Scientist: The target is a NIPSNAP family protein from Pseudomonas gingeri: MITCHVKYVIDPYQLADFEAYSRAWIRIVERLGGTHHGYFLPSEGASNIAYCLFSFASLADYESYRHIALTDPESAALVASVMEKKFILSYERSFMRPLLP

The starting nanobody is: EVQLQASGGGLVQAGGSLRLSCAASGSIIKLYIMAWYRQSPGKERELVAKSFQKVTDYADSVKGRFTISNDAAKNTVDLQMNSLKPEDTAVYYCNAENPFLPGNSPGGDDVWGQGTQVTVSS

Folding the sequences together gives this model.
Amino acid sequence: MITCHVKYVIDPYQLADFEAYSRAWIRIVERLGGTHHGYFLPSEGASNIAYCLFSFASLADYESYRHIALTDPESAALVASVMEKKFILSYERSFMRPLLP
Amino acid sequence: EVQLQASGGGLVQAGGSLRLSCAASGSIIKLYIMAWYRQSPGKERELVAKSFQKVTDYADSVKGRFTISNDAAKNTVDLQMNSLKPEDTAVYYCNAENPFLPGNSPGGDDVWGQGTQVTVSS
């Protein structure tokens, strides 16, 4: 099992758009064979930093997911909305080994 | 495998126009984020324009002067540059990015073309 950690730098004045984006990705990742562990939005501290975590059985399964997402209309619409509205300024992705109870 | 070929650079006087072209397969143009970047001496590489399907975006410094356009039938992504200024002098690079998870992906989702020099004389 491998977990993808994503750190987002977001526009703090467009949190509603980021939240809608995040809810859609939770559904899409689950539909495309992943396990989504949720998004973590600003509360106390930095107003412009958010995280998400999701897992696949392997990096190979993650790569398959990316290829399927490339042709998925809902995923394409989310990419277009970020380009149009610019609520995500940057992000960083890391792959981690999960240690769970 | 994605392969990019950029062309169209040259020397032009301020106020002039130039059209850069990036050759890429039609499937890449349809499915990837296509972009033009530039790098001036002593500066970091910067985004100039990007295109995904019908959505385009431009750096503030080039809005209204530059136009990115896709032609899947000709397998090209073009950058039309009008009202050129000396500060537009740079090496221009074509880029294709997998749109799903752009950036820090292991194994390199990004493909870069070779740069083409644009020089704008005052």

Colleague: Every structure and binding outcome here is computed rather than measured.

Scientist: Numbering sequentially along each chain, the first swap is S105E in the binder's CDR3. The serine only grazes target R93. What happens?

Colleague: Predicted binding is about the same, so the start remains the parent. The glutamate forms a salt bridge with R93, but the pose shifts and binder I33 loses target V79 and M83. Gains and losses may cancel.

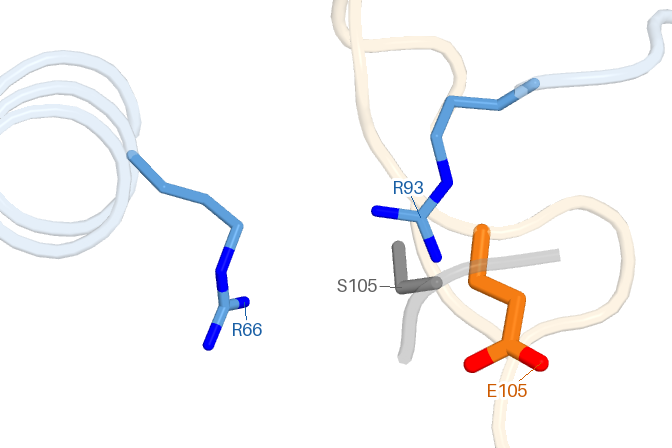
S105E near target R66 and R93, with the old side chain gray, the new one orange and target residues blue. Only one of the repeated predictions is pictured each time, with dashes for its possible hydrogen bonds; a bond that most other predictions lack is treated as absent in the text.

Scientist: What about L101N? This CDR3 leucine lies against target Y62 and R66, and its backbone hydrogen-bonds to R93.

Colleague: The mutant is predicted to bind better and becomes the parent. Asparagine gives up the packing but keeps the backbone bond, while binder E97 gains a hydrogen bond to target Y91. Perhaps the polar residue lets the loop settle more comfortably.

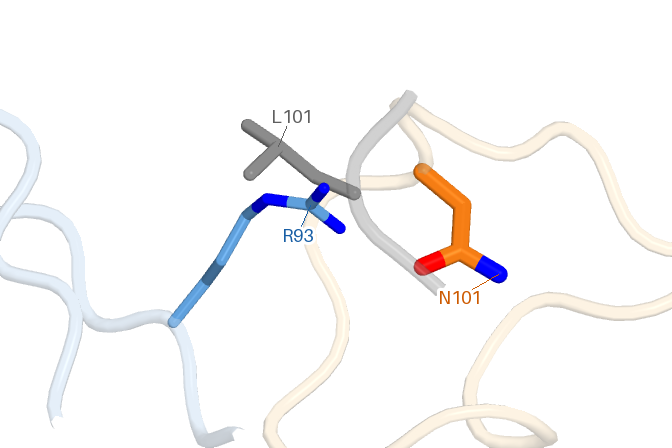
L101N beside target R93, with the old binder overlaid on the new pose.

Scientist: Next door is F100W. The phenylalanine touches target W25, A69, L70, S75 and V79, with a backbone hydrogen bond to Y62.

Colleague: Predicted affinity is lower, so F100 stays. In a shifted pose, tryptophan meets W25, Y65, A69 and L70 but loses the other contacts. The larger ring probably fits these helices less well.

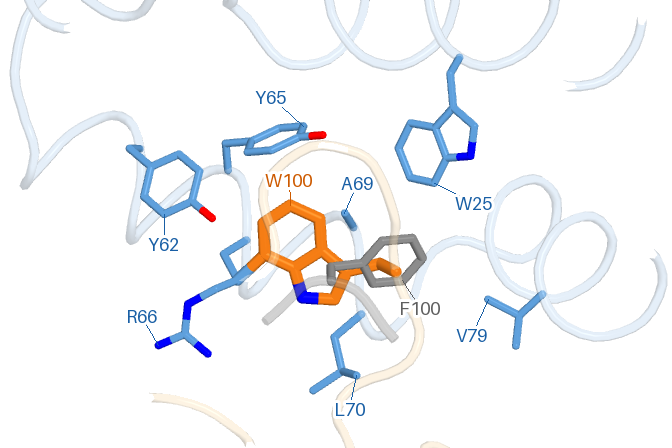
F100W among target residues including W25, Y65, A69 and L70, with the old binder overlaid on the new pose.

Scientist: And I33V in CDR1, where isoleucine rests on target V79?

Colleague: That is a poorer predicted binder and is dropped. Valine touches target M83 instead, and binder E97 loses its bond to target Y91. Valine may be too small for this hydrophobic patch.

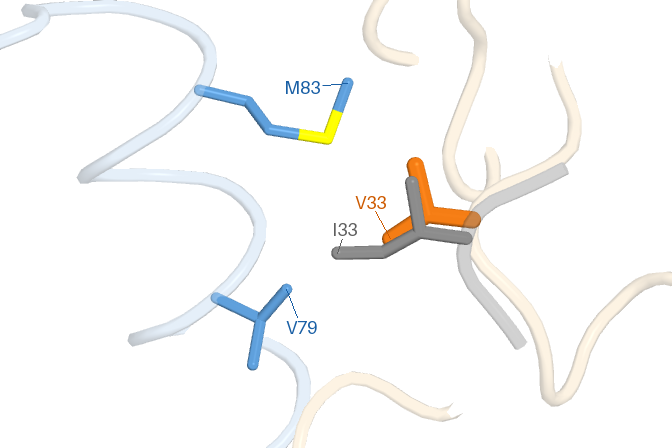
I33V beside target V79 and M83.

Scientist: Suppose I33F comes with F52Y. The CDR2 phenylalanine covers target A76, V79, A80 and M83.

Colleague: Predicted binding is stronger, and both swaps enter the parent. F33 spans V79 and M83, and Y52 keeps the old ring's contacts, though the E97 bond goes. Fuller coverage of the helix is a plausible reason, but neither swap can be credited alone.

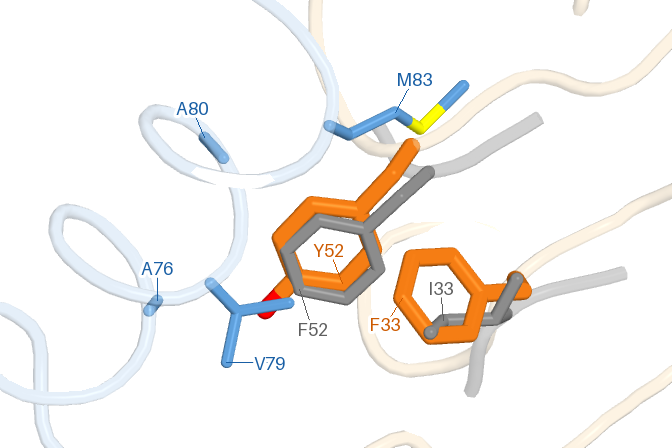
I33F and F52Y with target A76, V79, A80 and M83.

Scientist: What does F33T do, replacing that ring on V79 and M83?

Colleague: It is predicted to bind far worse, so F33 stays. Threonine makes no lasting contact. CDR3 picks up some packing, but binder N101 loses its bond to target R93. As with valine, a short side chain seems unable to cover the patch.

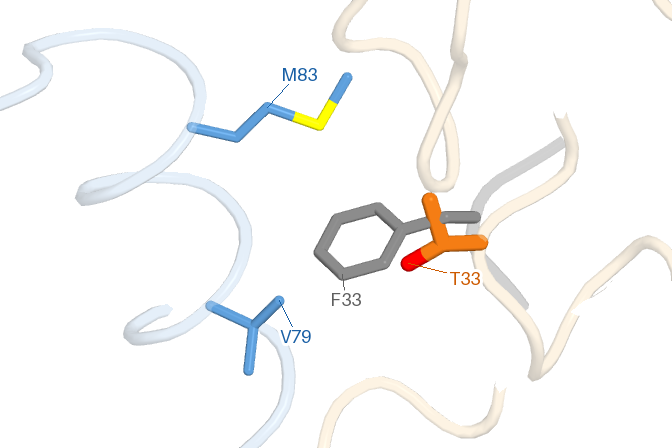
F33T beside target V79 and M83.

Scientist: How about P99E with D109G in CDR3? The proline contacts target L70 and V79, and the aspartate forms a salt bridge with target R66.

Colleague: The predicted effect is strongly negative, and neither is kept. No reliable pose emerges. A charge near hydrophobic residues, a looser loop or the missing salt bridge could each be responsible.

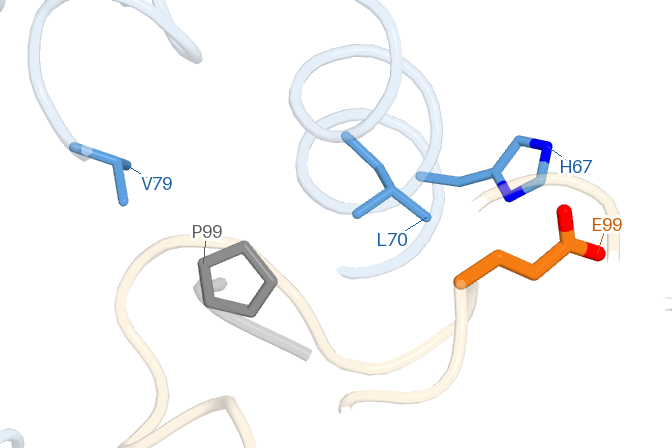
P99E overlaid on the parent's pose, near target H67, L70 and V79.

Scientist: And F33K, at the ring that spans target V79 and M83?

Colleague: Predicted affinity is much lower, so the parent stands. The binder's placement is uncertain. Lysine has length, but its charge presumably suits this nonpolar surface poorly.

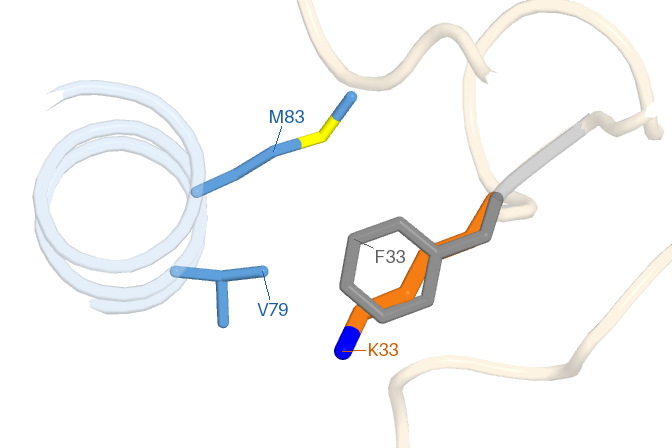
F33K overlaid on the parent's pose, near target V79 and M83.

Scientist: In CDR3, G103 just brushes target Y91 and R93. What comes of G103Y?

Colleague: A better predicted binder, which becomes the parent. Tyrosine has no stable contact itself, but binder F100 gains a backbone hydrogen bond to target R66, and binder N104 settles against target R93. The benefit may come through loop shape.

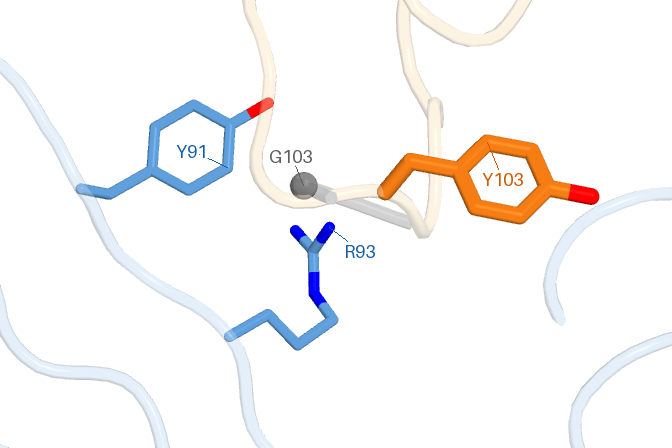
G103Y near target Y91 and R93.

Scientist: Then N104R? The asparagine lies against target E92 and R93 and hydrogen-bonds to the R93 backbone.

Colleague: Predicted affinity is higher, and the swap carries forward. Arginine only skims R93, while binder P102 and Y103 now reach target E63. However, binder P99 leaves target V79, N101 loses its backbone bond and D109 its salt bridge. These contacts don't clearly explain the gain.

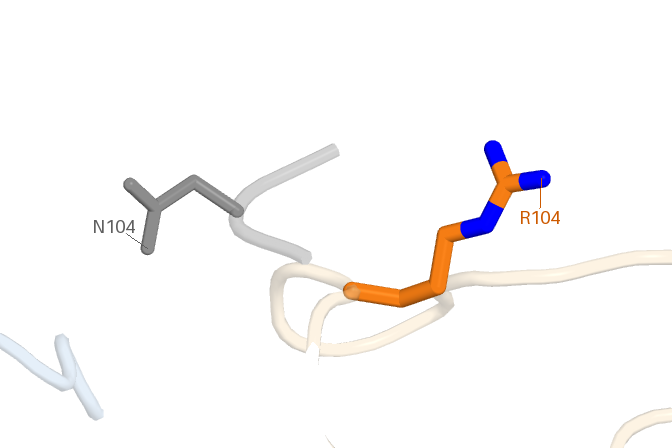
N104R, with the old binder overlaid on the new pose.

Scientist: What if K50H is paired with R104Y? The CDR2 lysine leans on target M83, and the arginine has that light touch on R93.

Colleague: Predicted binding is far weaker, so both are discarded. Without a dependable pose or separate mutants, the cause could lie with either swap.

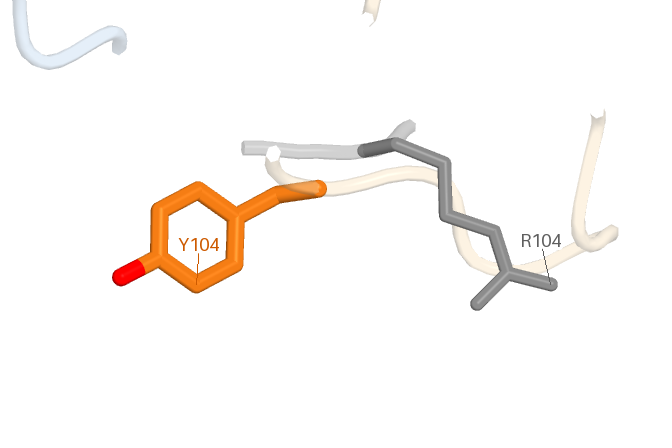
R104Y overlaid on the parent's pose.

Scientist: And Y52K? That CDR2 tyrosine now covers target A76, V79 and A80.

Colleague: The mutant is predicted to bind much worse, and Y52 stays. Its pose is unresolved, but these small nonpolar side chains likely suit a flat ring better than a flexible, charged chain.

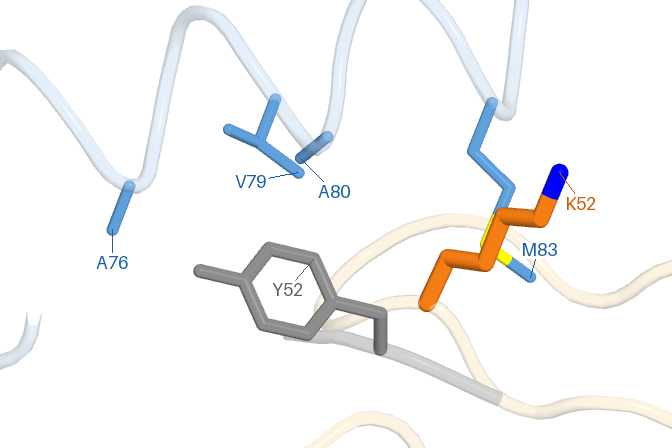
Y52K overlaid on the parent's pose, near target A76, V79, A80 and M83.

Scientist: Consider Y32L with R104G. The CDR1 tyrosine contacts target L70, while the arginine hardly reaches R93.

Colleague: This is a far poorer predicted binder, leaving the parent unchanged. There is no trustworthy pose. Lost aromatic packing or a more flexible CDR3 might explain it, but the two can't be separated.

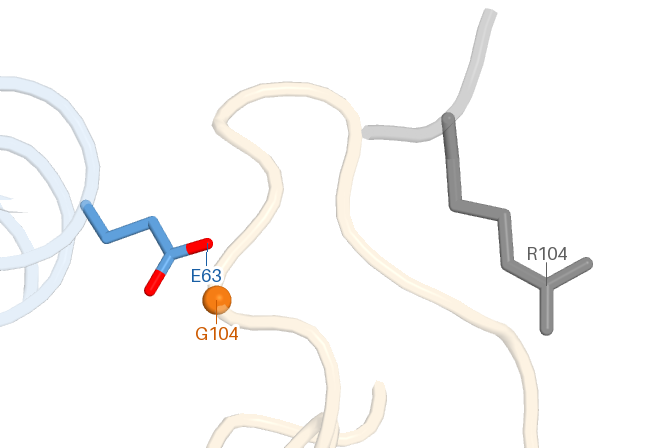
R104G overlaid on the parent's pose, near target E63.

Scientist: What about Y103D? The tyrosine now lies against target E63 and hydrogen-bonds to it.

Colleague: The predicted effect is negative, so tyrosine stays. Aspartate finds no steady partner, and binder P102 also leaves E63, although P99 and N101 recover earlier contacts. Repulsion between the two acids may contribute.

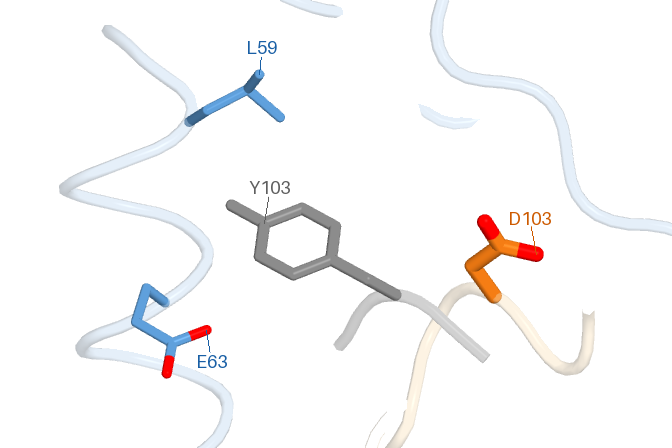
Y103D near target L59 and E63.

Scientist: And P99K? The proline sits on target L70, with a backbone hydrogen bond to R66.

Colleague: Predicted affinity is far lower, and P99 is retained. The mutant can't be placed with confidence. Proline's rigidity and nonpolar ring probably matter here, which also fits the mutant containing P99E.

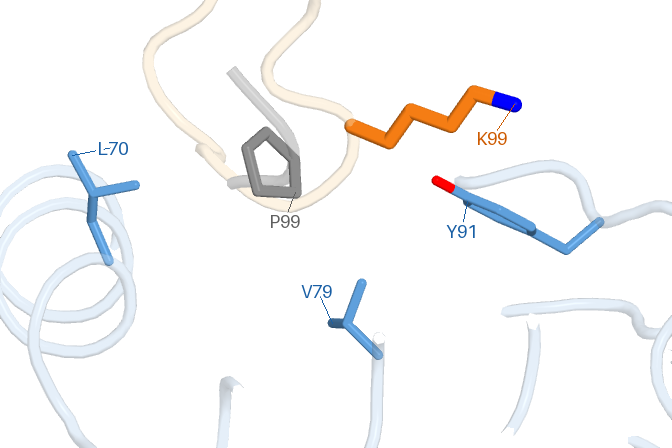
P99K overlaid on the parent's pose, near target L70, V79 and Y91.

Scientist: How does Y103R fare, replacing the tyrosine on target E63?

Colleague: It is predicted to bind worse and is set aside. Despite its opposite charge, arginine holds no contact. Binder F100 loses packing against target R66 and binder P102 against E63, though Y52 and P99 regain some. Since both charges do worse, the tyrosine itself seems to matter, possibly by shaping the loop.

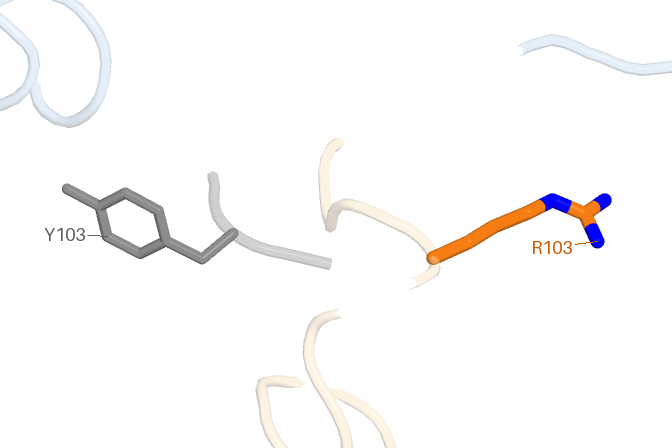
Y103R, with the old binder overlaid on the new pose.

Scientist: Which design is best overall?

Colleague: The one carrying I33F, F52Y, L101N, G103Y and N104R. It is predicted to bind far better than the start, with a confidently modelled interface.

Its sequence is: EVQLQASGGGLVQAGGSLRLSCAASGSIIKLYFMAWYRQSPGKERELVAKSYQKVTDYADSVKGRFTISNDAAKNTVDLQMNSLKPEDTAVYYCNAENPFNPYRSPGGDDVWGQGTQVTVSS

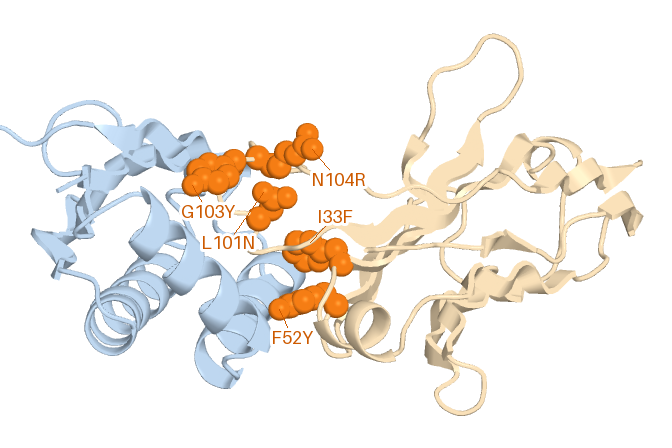
The final complex, with the target pale blue, the binder pale orange and changed side chains as orange spheres.

Scientist: So what does this target want from a binder?

Colleague: The predictions favor aromatic rings at binder positions 33 and 52, over the target's hydrophobic helix face from A76 to M83. Alongside, binder K50 and V55 contact M83, and binder D57 forms a salt bridge with target K86. In CDR3, they favor proline at 99 against target L70, and phenylalanine at 100 among target W25, A69, L70 and V79. Tyrosine is preferred at 103, beside target E63, as are asparagine at 101 and arginine at 104, though for less clear reasons.

They argue against short side chains or lysine at 33, lysine at 52 or 99, tryptophan at 100, and either charge at 103. An added salt bridge, as at 105, need not raise predicted affinity.